A nanobody against an HPr domain from Eubacteriales

An arginine in a loop, with isoleucines and a glutamate nearby, is the most distinctive residue of this site. The target is a protein from Eubacteriales annotated as a PTS HPr component phosphorylation site, and the binder is a nanobody. All structures and binding outcomes here are predictions, with no affinity measurements behind them.

Target sequence: MIETIVLIDTMEKIKKFNVACQHHMGDVTVCSGRNIADGKELYKYRIDGKSILGLYSLDLSTPVKVEIEGDIDEELKSVINEMIA

Starting nanobody: QVQLQESGGGLVAAGGSLRLSCAASGNDFKIVETGWYRQAPGKERELVASISSQGSISYADSVKGRFTISRDNAKNTVYLAMASLKPEDTAVYYCAALVLFLIDGIYVLLTSDFYWGQGTQVTVSS

In silico complex, binder last:
Amino acid sequence: MIETIVLIDTMEKIKKFNVACQHHMGDVTVCSGRNIADGKELYKYRIDGKSILGLYSLDLSTPVKVEIEGDIDEELKSVINEMIA
Amino acid sequence: QVQLQESGGGLVAAGGSLRLSCAASGNDFKIVETGWYRQAPGKERELVASISSQGSISYADSVKGRFTISRDNAKNTVYLAMASLKPEDTAVYYCAALVLFLIDGIYVLLTSDFYWGQGTQVTVSS
Repeated sequence: MIETIVLIDTMEKIKKFNVACQHHMGDVTVCSGRNIADGKELYKYRIDGKSILGLYSLDLSTPVKVEIEGDIDEELKSVINEMIA
Repeated sequence: QVQLQESGGGLVAAGGSLRLSCAASGNDFKIVETGWYRQAPGKERELVASISSQGSISYADSVKGRFTISRDNAKNTVYLAMASLKPEDTAVYYCAALVLFLIDGIYVLLTSDFYWGQGTQVTVSS
């Protein structure tokens, strides 16, 4: 499993990210609502990156964690690199 | 892989000022967020101030208006300017960072925990 942190703060980015997730052969989870008070990252919300309605429900104005199951393909890798926090 | 080094602590009279620095060093890393934390004797560690890679800043209520966090990205260094210091600010101050590492062409999170410095003592005499 690969974990990274990205900023998906425009509608164009949300749609592009969602398409790459739908083409990916594994689960992609998006975690938002980060809290660092204890010196470690904790996340309040977790949604399916393949769900466009799920993505629209999140506050994406700040960086989110992305958890990727399976071997990352070049399409998803490229999208993540464009959006790295 | 990444090391954080605090400096700038010391003994100061109440009402005085200090400036803490936190320098990050290492290879192929990117800092997502940096925070200053403090721990006084017999108390839990608490977040004092934080700054994100996008420049978003947060302060604990107890230091608002007295402390200022800032960042120099070229030097991978975060600062905490502390003014109007009170004896209650006496603590060990730690910097901590949430870090991504470049692995096989992608920046990844290797741990969910922050990377921590060793701490610097701030003592405010009454």

Numbering is sequential along each chain, not by an antibody scheme. In the starting model, the binder's CDR3 runs along the target's Ile2 to Ile5 strand and reaches the helix bearing Lys77 and Ile80. CDR1, CDR3 and the framework together meet the target loop from Arg34 to Glu41. All mutations are in the binder, and each design is compared with the template, the best design so far.

Design 1. L98E+I106L is predicted to strengthen binding. In CDR3, Leu98 only rests against target Ile5 and Arg34, whereas Glu98 keeps the Ile5 contact and forms a salt bridge with Arg34, despite lying near target Glu41. Leu106 retains the isoleucine's contacts with target Lys77 and Ile80 and also reaches Ile2. Either mutation could supply the gain, and both enter the template.

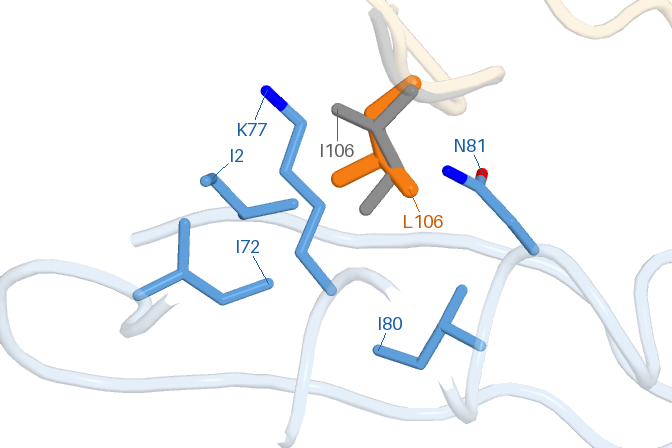
I106L near target Ile2, Lys77 and Ile80, with the old side chain gray, the new one orange and target residues blue. Dashes in these pictures mark polar contacts in a single prediction; the discussion ignores those that don't recur across predictions.

Design 2. With Q54G+E98Y, the modelled interaction gets much weaker. Tyr98 hydrogen-bonds to target Glu41 but gives up the salt bridge to Arg34, while Gly54 in CDR2 loses most of the glutamine's contact with target Leu7. The binder's Glu33 and framework Tyr37 also let go of target Ile36. The new hydrogen bond apparently cannot repay these losses.

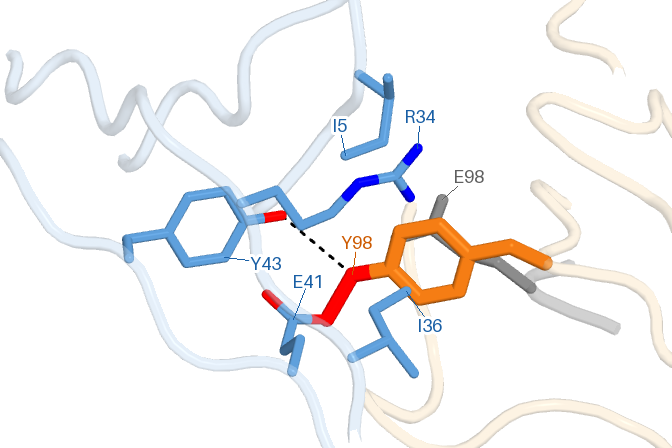
E98Y beside target Ile5, Arg34 and Glu41.

Design 3. D104N+F114L is inferior by the score. Residue 104 binds target Lys77 through a backbone hydrogen bond, which asparagine preserves. Leu114, late in CDR3, still touches target Ile36, Gly39 and Lys40 but lacks the phenylalanine's backbone hydrogen bond to Gly39. That loss may be the cost, as may removing a negative charge near Lys77.

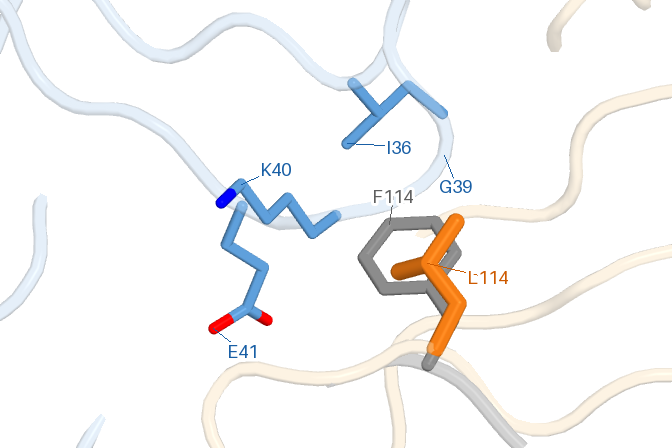
F114L against target Ile36, Gly39 and Lys40.

Design 4. The predicted effect of S50N+F114Y is negative. Asn50 in CDR2 makes fuller contact with target Ile36 than serine does. Tyr114, however, keeps only target Lys40, losing Ile36 and Gly39 along with the backbone hydrogen bond. The added hydroxyl may shift the ring out of its seat, though Asn50 could also contribute.

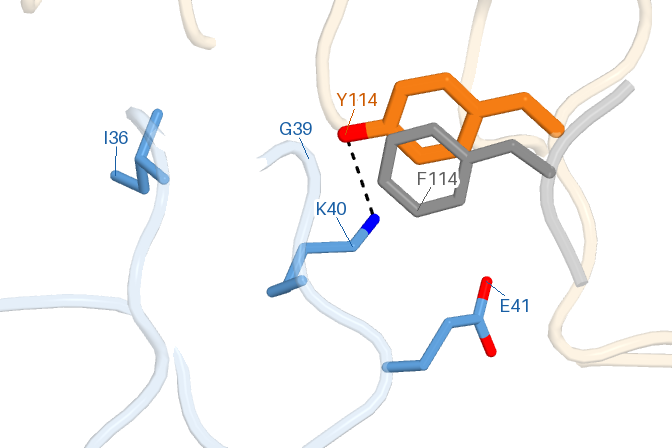
F114Y with target Ile36, Gly39 and Lys40.

Design 5. E98I+L109Y is predicted to be very damaging. Tyr109 in CDR3 keeps the backbone pairing with target Glu3, spreads over Thr4, Ile5 and Lys65, and hydrogen-bonds to Glu41. Ile98 loses target Arg34 and Ile5, and the binder's Tyr37 and Leu47 come away from Ile36. As in design 2, the salt bridge and framework contacts disappear together.

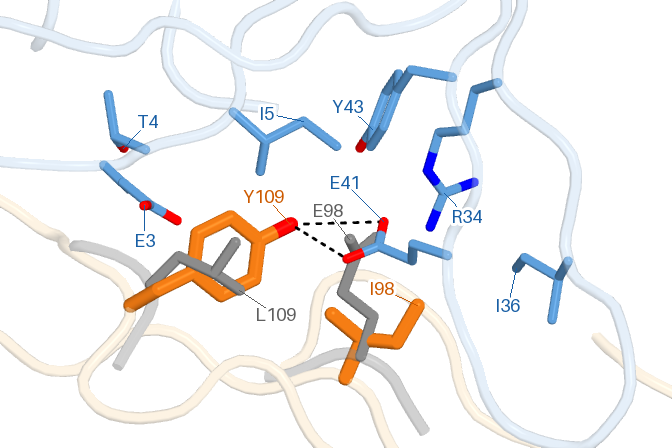
L109Y and E98I among target Glu3, Ile5, Arg34 and Glu41.

Design 6. E33R+D104E+L106D+Y107G is far inferior by the score. The model cannot place the binder reliably, so the new contacts are unknown. Chemistry suggests several problems: Arg33 puts a positive charge where glutamate pairs with target Arg34, Asp106 brings a charge to target Ile2 and Ile80, and Gly107 removes a ring from target Ile84.

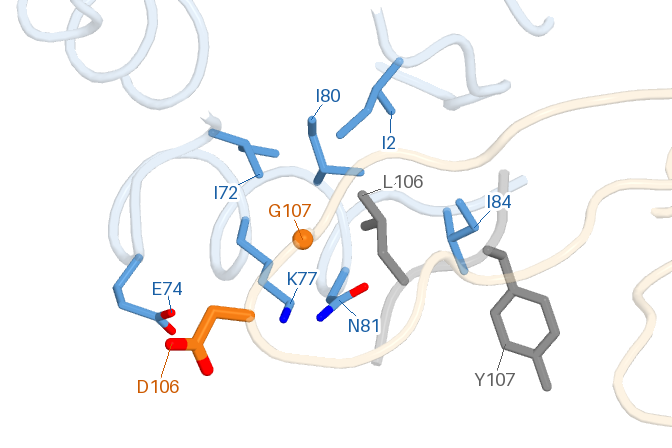
L106D and Y107G laid onto the template's pose, near target Ile2, Ile80 and Ile84.

Design 7. For K30R+S56R, the predicted effect is positive. In CDR1, Arg30 keeps the lysine's hydrogen bond to the backbone of target Ala85 and adds contact with Ile84. In CDR2, Arg56 reaches target Thr62, where serine has no lasting partner. Neither forms a salt bridge, so longer reach is a plausible explanation. Both mutations join the template.

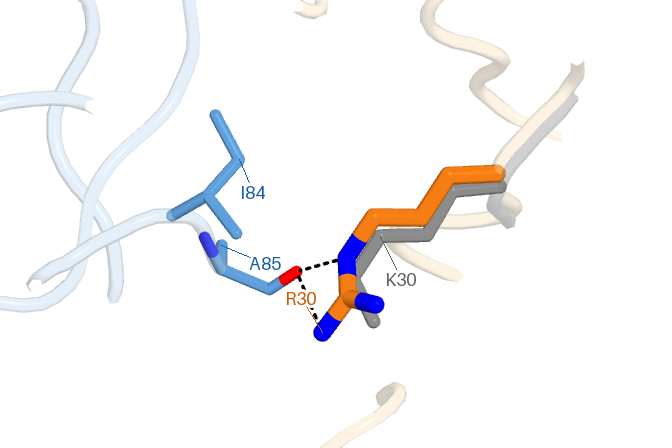
K30R beside target Ile84 and Ala85.

Design 8. R30S+V32D+L100F+L109I is predicted to weaken binding sharply. Ser30 loses the target's Ile84 and Ala85. Asp32 trades the valine's contacts with target Ile5 and Ala85 for a salt bridge to Arg34, but the binder's Glu33 loses its own. Phe100 and Ile109 preserve their predecessors' contacts. Framework Tyr37 moves from target Ile36 and Gly39 to Asp38, suggesting that the binder has shifted.

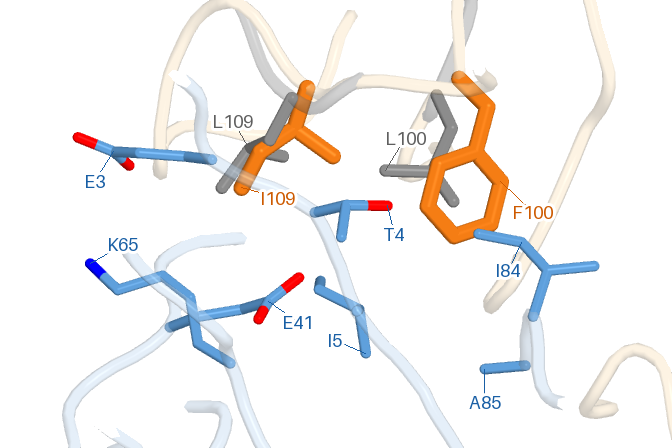
L109I and L100F near target Glu3, Ile5 and Ile84.

Design 9. R30K+L106I+T111R+F114L makes the modelled interaction much weaker. Two reversions cost contacts: Lys30 only grazes target Ile84 and Ala85, and Ile106 no longer reaches Ile2. Arg111, like threonine, merely brushes target Glu41. Leu114 again lacks the hydrogen bond to target Gly39, and the binder's Ser112 loses its backbone pairing with Glu41. The damage may well be cumulative.

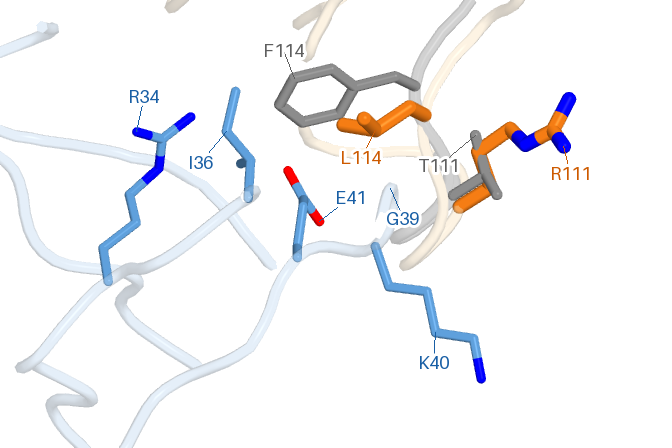
F114L and T111R near target Ile36, Gly39 and Glu41.

Design 10. E33W+E98R has a strongly negative predicted effect. Both salt bridges to target Arg34 vanish. Trp33 keeps only the contact with target Ile36, and Arg98 pairs with Glu41 instead, while framework Tyr37 and Leu47 lose Ile36. Of the two opposite charges on this target loop, Arg34 seems the more useful partner.

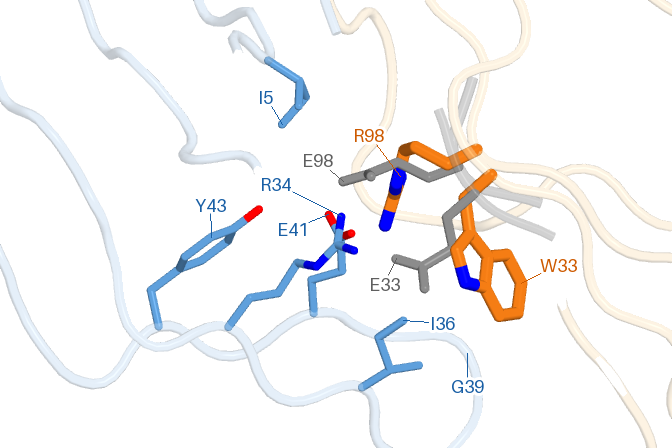
E98R and E33W around target Arg34, Ile36 and Glu41.

Design 11. L106N+S112T is predicted to be highly damaging. Thr112 maintains the serine's backbone hydrogen bond with target Glu41. Asn106 still touches target Lys77 but loses Ile2 and Ile80. The likelier cause is a polar amide replacing leucine in this hydrophobic patch, although the two mutations are not tested separately.

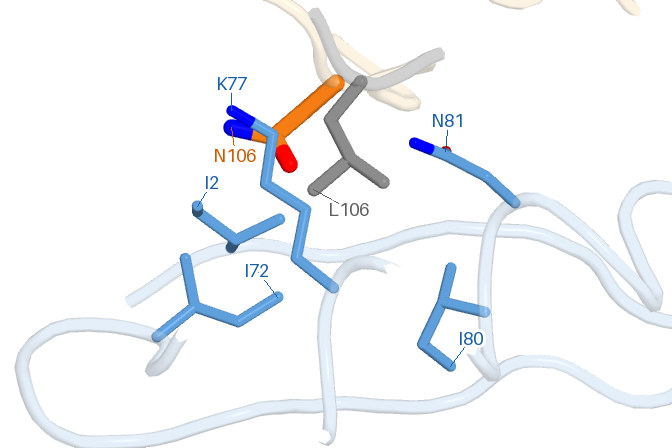
L106N among target Ile2, Lys77 and Ile80.

Design 12. Q54R+F114W is predicted to be tolerated, with essentially no change. Arg54 keeps target Leu7 and hydrogen-bonds to the backbone of Ile84, but approaches the positive Lys13. Trp114 retains only target Ile36, and the binder's Arg56 and Ser112 lose their contacts, while Leu109 gains target Ile5 and Lys65. Gains and losses appear to cancel, and the template stays as it is.

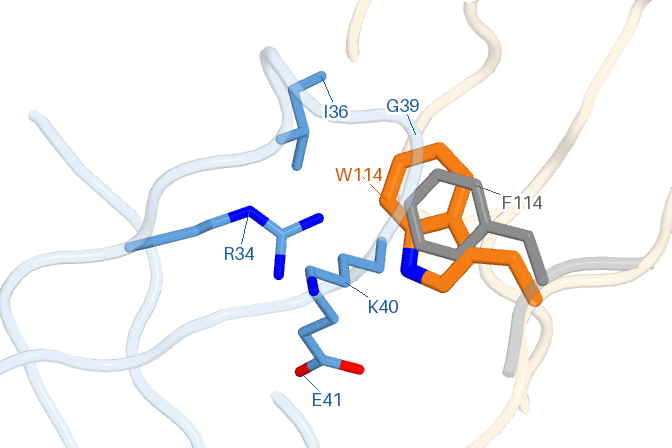
F114W with target Ile36, Gly39 and Lys40.

Design 13. Under Y107K+F114Y, predicted binding weakens greatly. No dependable arrangement of the complex emerges. In the template, Tyr107 lies against target Ile84 and makes a backbone hydrogen bond to Thr4, and a charged, flexible lysine is probably a poor substitute for its ring. Tyr114, also present in design 4, may add to the harm.

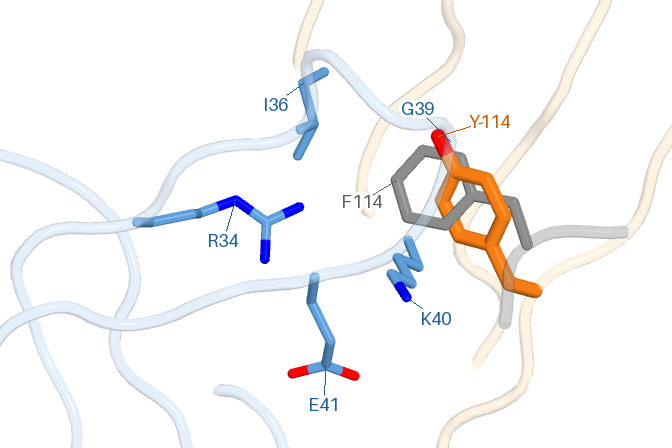
F114Y laid onto the template's pose, near target Ile36, Gly39 and Lys40.

Design 14. E33D+L109R comes out far inferior by the score. Arg109 forms salt bridges with target Glu3 and Glu41 but sits near the positive Arg34 and Lys65. Asp33, one carbon shorter than glutamate, loses both target Arg34 and Ile36, and the binder's Arg30, Val32 and Tyr37 shed contacts too. Keeping the charge at 33 seems insufficient without the length.

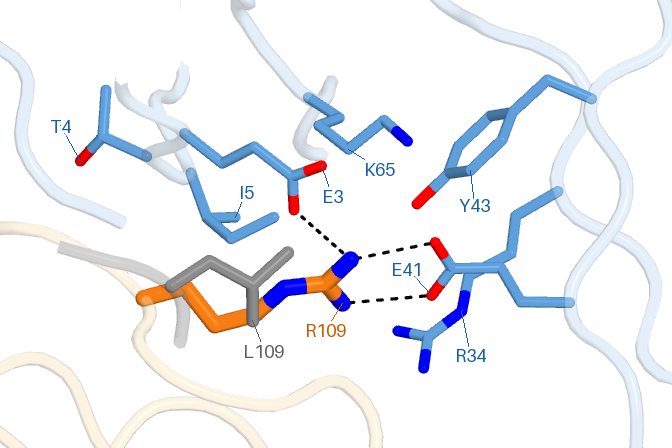
L109R among target Glu3, Arg34, Glu41 and Lys65.

Design 15. S53T+F114I is predicted to weaken binding substantially. Thr53 in CDR2 stays at the fringe of target Ala85, as serine does. Ile114 holds only target Ile36, and framework Tyr37, Leu47 and Trp116 lose contacts with the same loop. A branched aliphatic side chain probably fills this space less well than a flat ring.

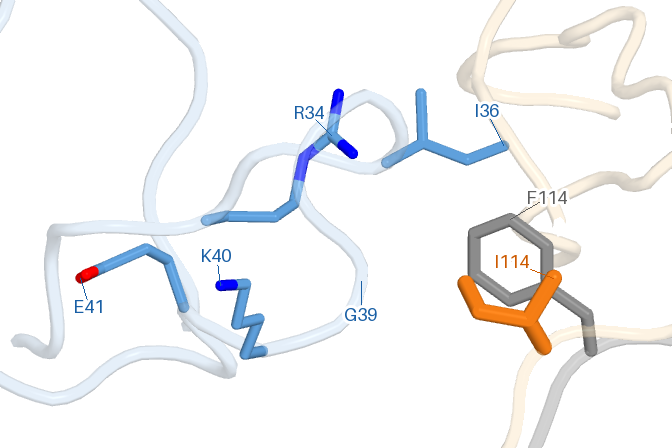
F114I beside target Ile36, Gly39 and Lys40.

Design 16. The predicted effect of S50A+G105P is severely negative. The binder's position becomes too uncertain to read contacts from. Ser50 scarcely meets target Ile36 in the template, whereas Gly105 makes a backbone hydrogen bond to target Asn81. Proline has no amide hydrogen and restricts backbone angles, so a distorted CDR3 is the more plausible cause.

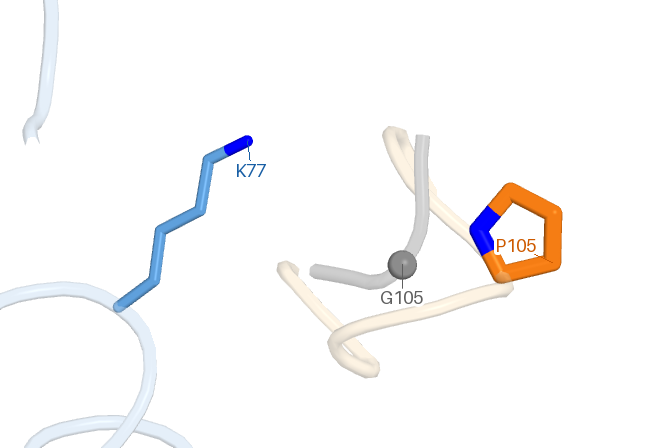
G105P near target Lys77.

Design 17. V32T+S53R+V99I+F114W is predicted to be advantageous. Trp114 keeps the phenylalanine's contacts with target Ile36, Gly39 and Lys40, including the backbone hydrogen bond, and adds a hydrogen bond to Glu41. Thr32 keeps target Ala85 but loses Ile5, which the binder's Leu109 picks up. Arg53 remains marginal and Ile99 has no stable target partner. Tryptophan sits differently in design 12, so its fit seems to depend on context, and it cannot take sole credit. All four mutations are kept.

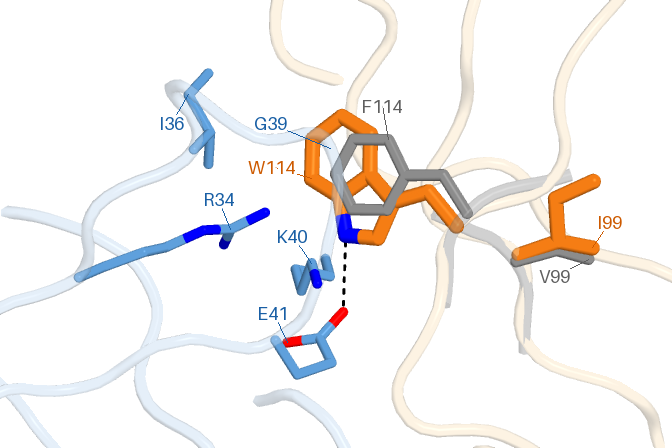
F114W and V99I, with target Ile36, Gly39, Lys40 and Glu41.

Design 17 is the best overall, with a confidently modelled interface and predicted binding far stronger than at the start. It carries K30R+V32T+S53R+S56R+L98E+V99I+I106L+F114W.

Final nanobody: QVQLQESGGGLVAAGGSLRLSCAASGNDFRITETGWYRQAPGKERELVASISRQGRISYADSVKGRFTISRDNAKNTVYLAMASLKPEDTAVYYCAAEILFLIDGLYVLLTSDWYWGQGTQVTVSS

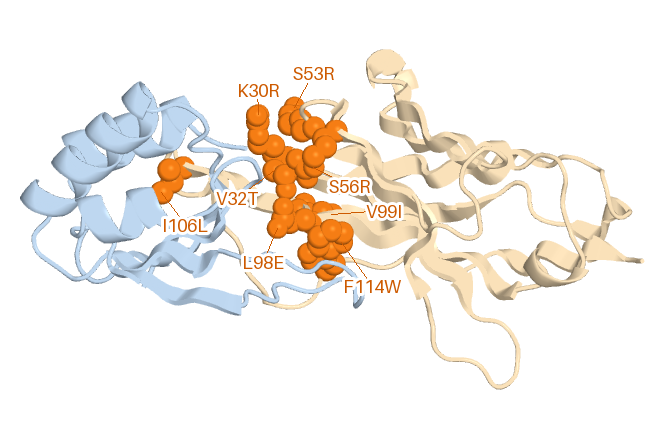
The final complex, with the target pale blue, the binder pale orange and side chains that differ from the start as orange spheres.

Since mutations are always made in groups, preferences at single positions are inferences. The predictions favor glutamates at binder positions 33 and 98, both paired with target Arg34. They also favor an aromatic ring at 114, phenylalanine or, in the right context, tryptophan, against target Ile36, Gly39 and Lys40, with framework Tyr37 hydrogen-bonded to the backbone of Ile36.

On the target's hydrophobic surface, the favored binder residues are Leu106 between Ile2 and Ile80, Leu100 and Tyr107 against Ile84, and Leu109 along the Glu3 to Ile5 strand. Glycine at 105 appears to suit the CDR3 backbone, and arginines at 30 and 56 extend the interface to target Ala85 and Thr62.

The predictions argue against shortening or replacing the two glutamates, placing polar or charged residues at 106, removing the ring at 107, putting proline at 105, and using leucine, isoleucine or tyrosine at 114. New salt bridges and hydrogen bonds do not rescue designs that lose their modelled hold on the target's Arg34 to Gly39 loop.